# Designing an antibody Fv against an ECF sigma factor

The target is an Actinomycetes RNA polymerase sigma-70 factor (ECF subfamily), possibly one domain of it: MVGLYRLLSSLDPSPVVTLNQAVAVAMVDGPEAGLAELTTLADDERMAGHHRPHAVRAHLLEMAGSLAAAKQEYQLAARLTTSVPEQRYLRERAGRLP

The starting Fv, numbered sequentially along each chain: VH: EVQLVESGGSVVQPGRALRLSCAASGIDLKDSLMYWVRQAPGKGLEWLGYIGGKRGRTYYADSVKGRFTISRDNSKNTLYLQMNSLRIEDTAVYYCAKKFSGRRGPSFAMDVWGQGTTVTVSS VL: QSVLTQPRSVSGSPGQSVTISCTGTSSDIGGNYEVSWYQQHPGKAPKFMIYDVSKRPSGVPDRFSGSKSGNTASLIISGLQAEDEADYYCSSYDTKTLLVFGGGTQLTVL

Predicted starting complex, target first:
């Protein structure tokens, strides 16, 4: 955990911190609070077009039972990533949802 | 029968502060997500922010972030909106509203509304 | 400020049906998120009419219904009655602003 956190921090920690915080907030205060935390990245150019906010939102929606919305977000994240293994993973996650 | 009653609206000069109250009955505020929404004369509804969770976590719309603060007093079952640095464009009817809790999954729908309190900001 | 697009006004005769549209983007209506609708009579607070796109709260007549396709949600009011004359607002979760309302539609019953 600490070693991974150091690596992420060296890559520009503000957006990564917000993504991790959104998950933690959702676990403590419910999914609405986690979704609200994600909106703070809406105007961050470092996240413009990035797949990770969509992947995190998909996860929060799936955990909360909003499966159609989660599927759409996984599909969008899969379209945005340039990593073939990540794309396959995200498409598989979307495919498990109705 | 959930009821919400706003109070504290008045006529104030620009740059001043004002605190609105929302007294709740039929629910415990500690167990609910609560919103503030405003409506300028002749205009539509504008969401301002919410408060919820055991720790009272707050989130604000960009239009009021930094100037407005939402808080609650669970012992009085009362929600507050502190408005600082008021501007003419803050003139509106202010409503408090309760998050709908009748579905699974995230919801931002508002099922119970107060009748509103009017704030007029003018020189 | 983001606003979902609604027609300014619609009208219908008693007993007829009307549809009020609510158009957004993929960040809100198009994202398979819940959509809610509110009715507001002059001088009154908004009243909760539809949640989760198409579901009615207790006490709302079944002549009010909702649907969504693509980036557009619709409120359908059948069997129009005089008391349906009001303003109607849609609302949705939005990934950029958390919550967004439509601009409102004035329904006139002629």
């Amino acid at each position: 955990m600490v070693g991974l956190y150091r690596l992420l921090s060296s890559l520009d920690p503000s957006p990564v911190v917000t993504l991790n915080q959104a998950v933690a907030v959702a676990m403590v205060d419910g999914p609405e609070a986690g979704l609200a935390e994600l909106t703070t990245l809406a105007d961050d150019e470092r996240m413009a077009g990035h797949h990770r906010p969509h992947a995190v939102r998909a996860h929060l929606l799936e955990m909360a039972g909003s499966l159609a919305a989660a599927k759409q977000e996984y599909q969008l994240a899969a379209r945005l990533t340039t990593s073939v293994p990540e794309q396959r993973y995200l498409r598989e996650r979307a495919g498990r949802l109705p | 029968e959930v009821q919400l009653v706003e109070s504290g609206g008045s006529v104030v000069q620009p740059g001043r502060a004002l605190r609105l109250s929302c007294a709740a009955s039929g629910i415990d505020l500690k167990d609910s997500l609560m919103y503030w929404v405003r409506q300028a004369p002749g205009k539509g509804l504008e969401w301002l922010g919410y408060i919820g969770g055991k720790r009272g976590r707050t989130y604000y719309a960009d239009s009021v972030k930094g100037r407005f603060t939402i808080s609650r007093d669970n012992s009085k079952n009362t929600l507050y909106l502190q408005m600082n640095s008021l501007r003419i464009e803050d003139t509106a009817v202010y409503y408090c509203a309760k998050k709908f809790s009748g579905r699974r999954g995230p919801s931002f729908a508002m099922d119970v509304w107060g009748q509103g309190t009017t704030v007029t900001v003018s020189s | 400020q983001s606003v979902l697009t609604q027609p300014r006004s619609v009208s219908g005769s008693p007993g007829q049906s009307v549809t009020i549209s609510c158009t957004g983007t993929s960040s809100d209506i198009g994202g398979n998120y819940e959509v809610s609708w509110y009715q507001q009579h002059p001088g009154k607070a908004p009243k909760f009419m539809i949640y989760d796109v198409s579901k009615r709260p207790s006490g709302v007549p079944d002549r009010f219904s909702g649907s969504k396709s693509g980036n557009t949600a619709s409120l359908i009011i059948s069997g129009l009655q005089a008391e349906d004359e009001a303003d109607y607002y849609c609302s949705s979760y939005d990934t950029k602003t958390l919550l967004v309302f439509g601009g409102g539609t004035q329904l006139t019953v002629l």

The site is mostly helical. The heavy chain meets acidic target residues D29, E32 and E37, the light chain reaches target R57, Q72 and E73, and both cover nonpolar target L35 and A36. All structures and binding effects here are computed, not measured.

## Variant 1

Heavy-chain G to S at position 105, with light-chain Y to E at position 93 and T to Q at position 95, is predicted to destabilize the complex severely. Light-chain Y93 normally rests against target L35 and hydrogen-bonds to target R57. Glutamate might complement that arginine but cannot replace the ring's packing. No reliable pose emerges to check this.

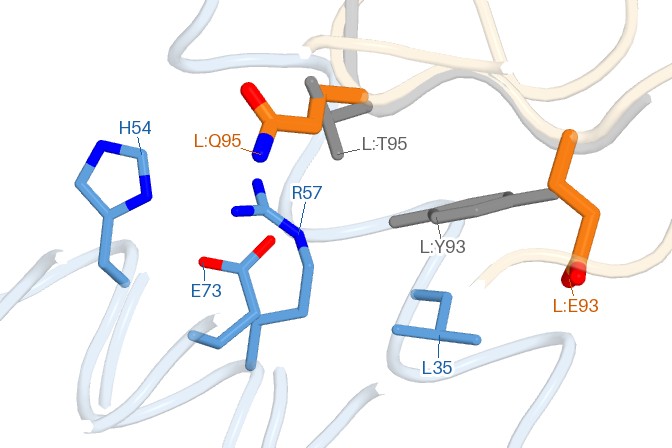
Light-chain E93 and Q95 are overlaid on the lead's pose near target L35 and R57, with old side chains gray, new ones orange and target residues blue. Each close-up shows one of several predicted models, with close polar atoms joined by dashes; the description keeps to bonds found in a majority of the models.

## Variant 2

Heavy-chain Y to N at position 59 joins light-chain G to H at position 30 and Y to Q at position 93. Strong destabilization is predicted, with uncertain docking. Heavy-chain Y59 covers target A33 and A36 and hydrogen-bonds to E37, so losing it alongside another interface tyrosine plausibly removes too much packing.

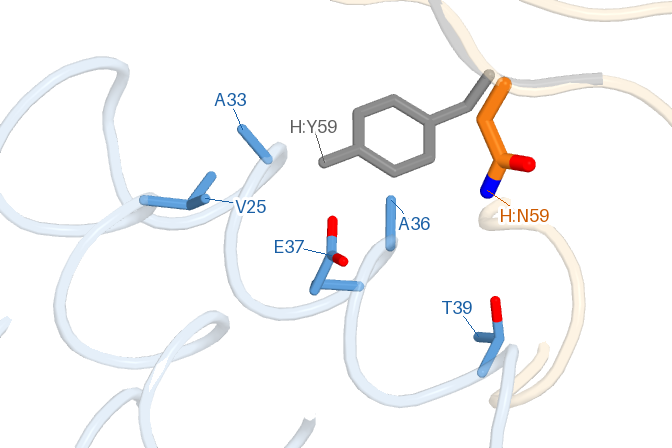
Heavy-chain N59 is overlaid on the lead's pose near target A33, A36 and E37.

## Variant 3

With heavy-chain Y to F at position 50, and light-chain G to N at position 30 and T to I at position 95, predicted stability is essentially unchanged. Hydrogen bonds to the target's E32 backbone and Q72 disappear, while the phenylalanine adds packing against target E32 and the isoleucine against A42. These may offset each other. The starting design remains the current lead.

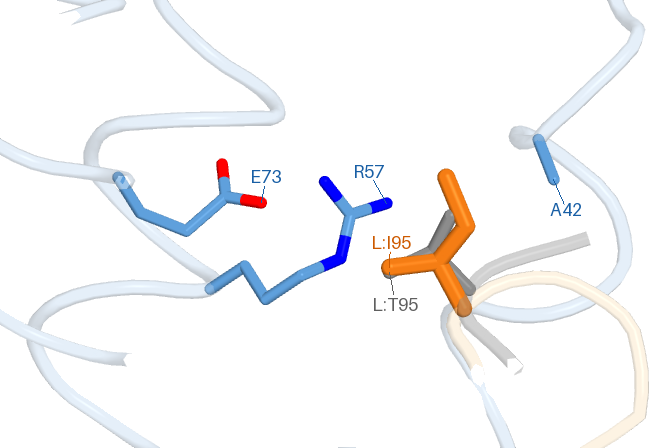
Light-chain I95 appears with target A42 and R57.

## Variant 4

Heavy-chain G to V at position 52, Y to M at position 59 and R to G at position 104 are together predicted to stabilize the complex. Valine grazes target D29 and A33, and glycine, like the arginine it replaces, hardly meets the target. Methionine retains contact with target A36 but loses tyrosine's hydrogen bonds.

These local changes don't explain the gain, though new contacts from light-chain Y33 to target L61 and light-chain E34 to target S66 may contribute. This becomes the current lead.

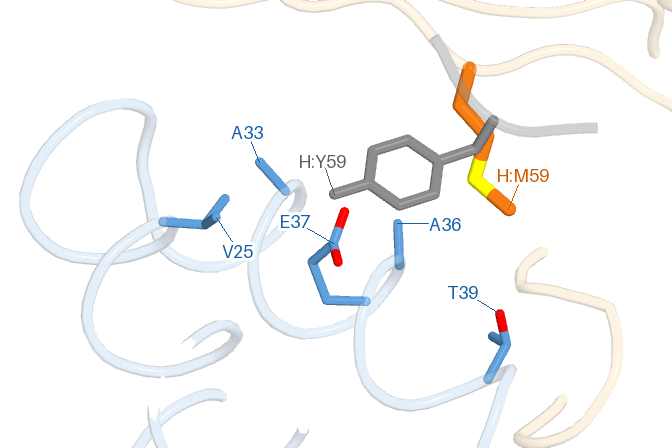
Heavy-chain M59 appears with target A33, A36 and E37.

## Variant 5

The light chain takes N to Y at position 32, Y to F at position 93 and K to T at position 96. The modelled complex is far less stable and has no dependable pose. The original side chains hydrogen-bond to target Q72 and R57 and form a salt bridge with D43, respectively. Losing those polar groups is a likely cost.

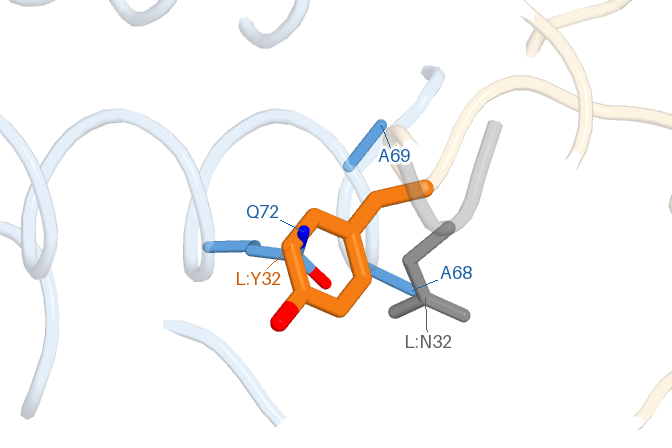
Light-chain Y32 is superimposed on the lead's pose beside target A69 and Q72.

## Variant 6

Combining heavy-chain F to L at position 108 with light-chain N to L at position 32 and E to N at position 34 is predicted to destabilize the complex greatly. The Fv docks differently: heavy-chain position 108 trades target E32 and L35 for A24 and M27, and the light-chain hydrogen bonds to target Q72 and S66 vanish. The original contacts may help set the orientation.

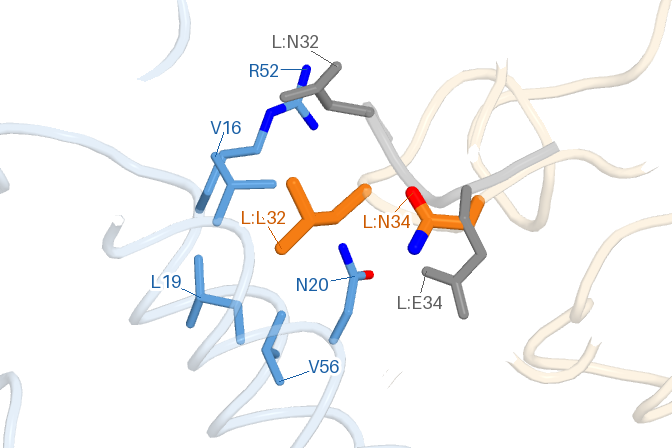
Light-chain L32 and N34 appear near target R52 and N20, with the old binder laid onto the new pose.

## Variant 7

Heavy-chain V to H at position 52, R to D at position 57 and G to Y at position 105 sharply lower predicted stability. The new arrangement is uncertain, but the lead's arginine forms salt bridges with target D29 and E37. Aspartate would probably turn that attraction into repulsion.

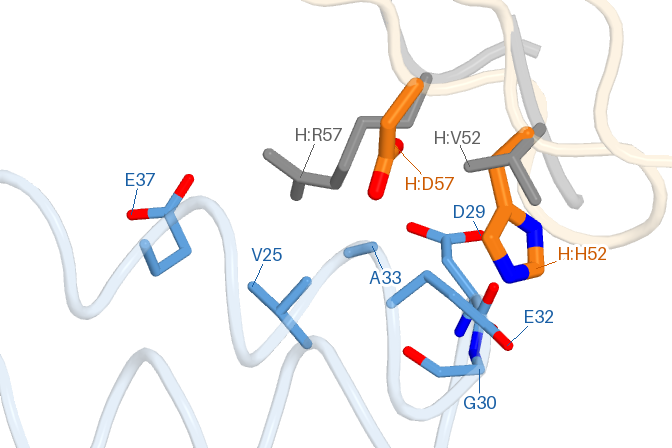
Heavy-chain D57 and H52 are overlaid on the lead's pose near target D29 and E37.

## Variant 8

Heavy-chain G to N at position 53 and F to L at position 108 accompany light-chain G to N at position 31. The prediction is a large destabilization, without a trustworthy pose. Light-chain G31 hydrogen-bonds to target Q72 through its backbone, perhaps needing glycine's flexibility. Leucine also removes the ring covering target E32 and L35.

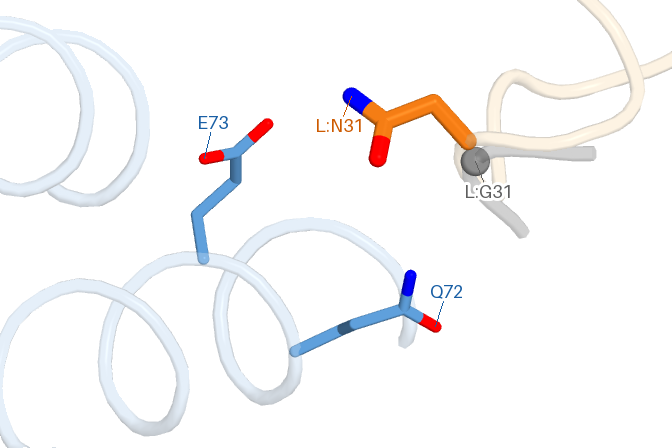
Light-chain N31 is placed on the lead's pose beside target Q72 and E73.

## Variant 9

The heavy-chain edits are R to K at position 55, S to T at position 107 and F to Y at position 108. Though conservative, they are predicted to destabilize the complex strongly. Lysine loses arginine's packing against target V28, while threonine preserves the hydrogen bond to target S66. Tyrosine bonds to the target's E32 backbone but leaves L35, suggesting that a new hydrogen bond need not repay lost nonpolar contact.

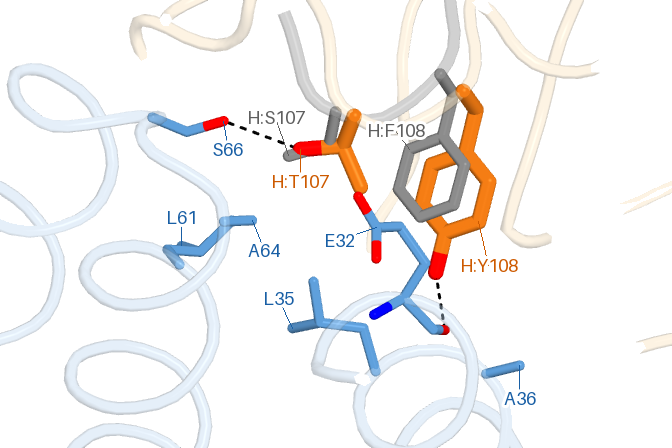
Heavy-chain T107 and Y108 appear with target E32, L35 and S66.

## Variant 10

Heavy-chain R to T at position 55, G to Y at position 105 and P to R at position 106 make the modelled complex much less stable. Threonine swaps target V28 for a hydrogen bond to D29, while both bulky newcomers only skim the surface. The pose shifts and light-chain Y93 loses target R57, so part of the cost may be indirect.

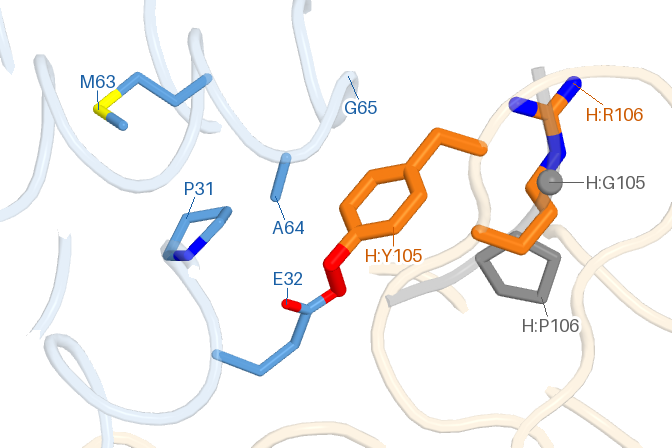
Heavy-chain Y105 and R106 appear near target E32, A64 and G65, with the old binder laid onto the new pose.

## Variant 11

Heavy-chain G to P at position 53 and S to E at position 107, plus light-chain Y to K at position 93, are predicted to destabilize the complex severely. Docking is unresolved, but repulsion is plausible: lysine replaces the ring beside target R57, and glutamate replaces the serine bonded to target S66, near acidic E32.

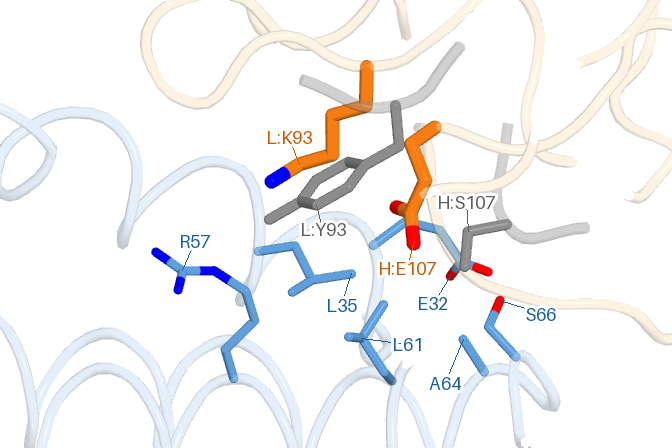
Heavy-chain E107 and light-chain K93 are overlaid on the lead's pose near target E32, R57 and S66.

## Variant 12

Heavy-chain P to R at position 106 comes with light-chain N to S at position 32 and D to S at position 94. Predicted stability falls steeply. Arginine gains packing against target A64, but light-chain S32 seems too short to keep the hydrogen bond to target Q72. Heavy-chain M59 also loses target A36, and light-chain Y33 loses target L61.

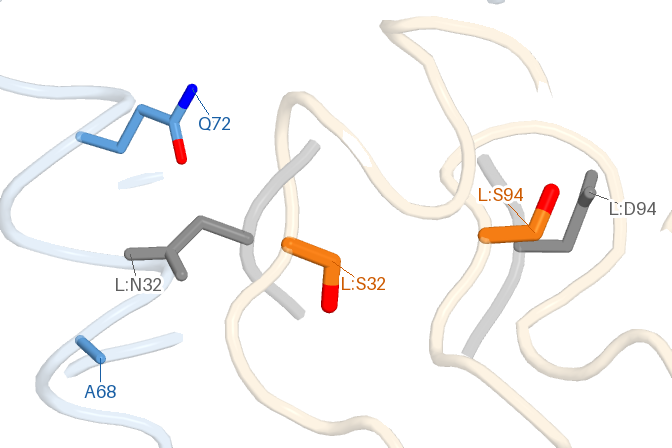
Light-chain S32 and S94 appear with target A68 and Q72.

## Variant 13

Heavy-chain M to T at position 59 and S to I at position 107, with light-chain K to N at position 96, bring a major predicted destabilization. No convincing pose results. Isoleucine cannot reproduce serine's hydrogen bond to target S66, and asparagine lacks the charge that pairs with target D43. Either loss could contribute.

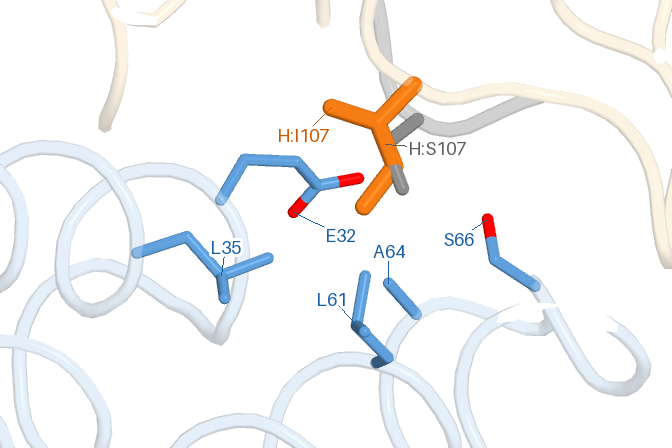
Heavy-chain I107 appears with target E32, A64 and S66.

## Variant 14

Light-chain N to L at position 32, D to K at position 94 and K to S at position 96 are predicted to destabilize the complex greatly, leaving its geometry uncertain. Side-chain partners for target Q72 and D43 both go. The new lysine, at a position that only brushes target T39 in the lead, apparently cannot compensate.

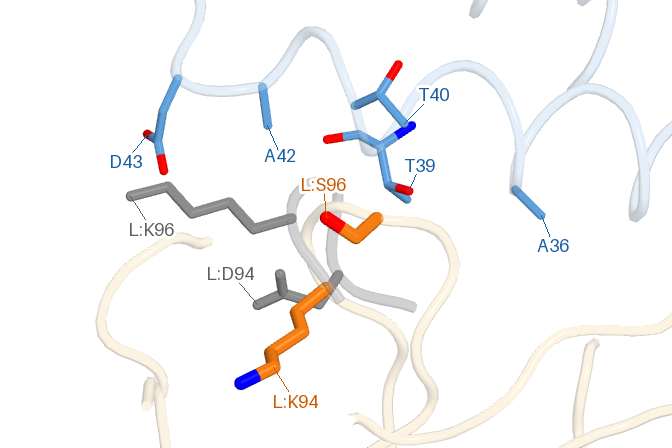
Light-chain S96 and K94 are superimposed on the lead's pose near target T39 and D43.

## Variant 15

The heavy chain receives Y to N at position 50, G to L at position 53 and R to M at position 57. The complex is expected to be far less stable. Asparagine loses contact with target A36, leucine adds almost nothing, and methionine gives up the salt bridges to target D29 and E37. As in variant 7, losing the positive charge may matter.

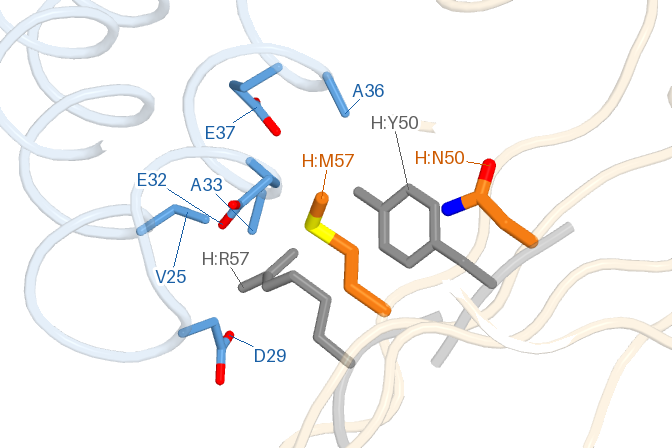
Heavy-chain M57 and N50 appear with target D29, A36 and E37.

## Variant 16

Heavy-chain K to R at position 99 and S to G at position 107 join light-chain G to F at position 31. Severe destabilization is predicted, with no settled pose. The lysine forms a salt bridge with target E32, where arginine's broader tip may fit poorly. Glycine removes the hydroxyl bonded to target S66, and phenylalanine could distort the backbone contacting target Q72.

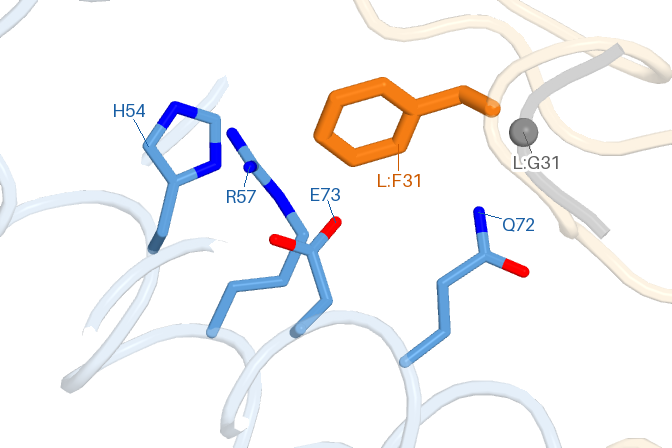
Light-chain F31 is overlaid on the lead's pose near target Q72 and E73.

## Variant 17

Heavy-chain M to Y at position 59, P to S at position 106 and S to A at position 107 are predicted to stabilize the complex. The restored tyrosine covers target A33, A36 and E37, hydrogen-bonding to E37 and the A33 backbone. Heavy-chain Y50 regains its bond to the target's E32 backbone, and heavy-chain V52 settles against target A33.

The serine and alanine make only glancing contacts, so position 107's bond to target S66 appears dispensable. Tyrosine is a plausible source of the gain, though it is not tested alone. This becomes the current lead.

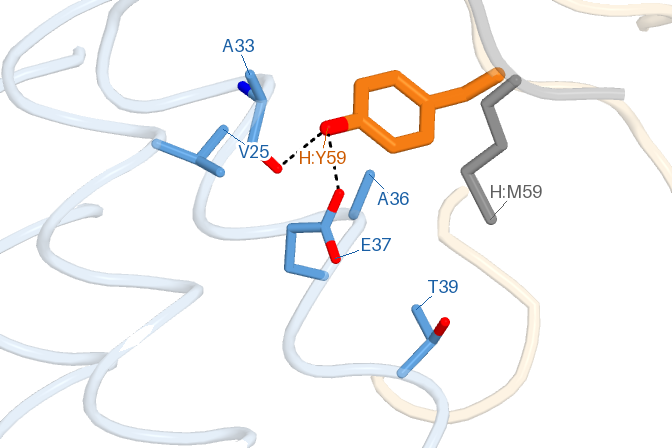
Heavy-chain Y59 appears with target A33, A36 and E37.

## What the predictions favor

Variant 17 is the best overall, with a complex predicted to be far more stable than the starting one: VH: EVQLVESGGSVVQPGRALRLSCAASGIDLKDSLMYWVRQAPGKGLEWLGYIVGKRGRTYYADSVKGRFTISRDNSKNTLYLQMNSLRIEDTAVYYCAKKFSGRGGSAFAMDVWGQGTTVTVSS VL: QSVLTQPRSVSGSPGQSVTISCTGTSSDIGGNYEVSWYQQHPGKAPKFMIYDVSKRPSGVPDRFSGSKSGNTASLIISGLQAEDEADYYCSSYDTKTLLVFGGGTQLTVL

Its net edits are all heavy-chain: G to V at position 52, R to G at position 104, P to S at position 106 and S to A at position 107.

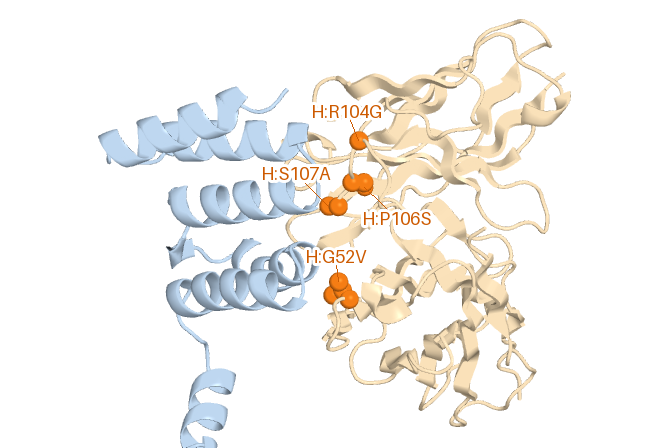
The final complex shows the target pale blue, the binder pale orange and side chains differing from the start as orange spheres.

Because every variant combines edits, preferences at single positions are inferences. The predictions favor positive charges facing the target's acids: heavy-chain R57 at target D29, heavy-chain K99 at target E32 and light-chain K96 at target D43.

They also favor aromatic rings along the helices. Heavy-chain F108 and light-chain Y93 cover target L35, while heavy-chain Y50 and Y59 and light-chain Y33 and Y93 supply hydrogen bonds. Polar light-chain N32 and E34 suit target Q72 and S66, and small residues suit heavy-chain positions 104 to 107.

The predictions argue against bulk in that small-residue stretch, like charges facing each other, and replacing heavy-chain G53 or light-chain G31. Even conservative swaps at the central rings and salt bridges deserve caution.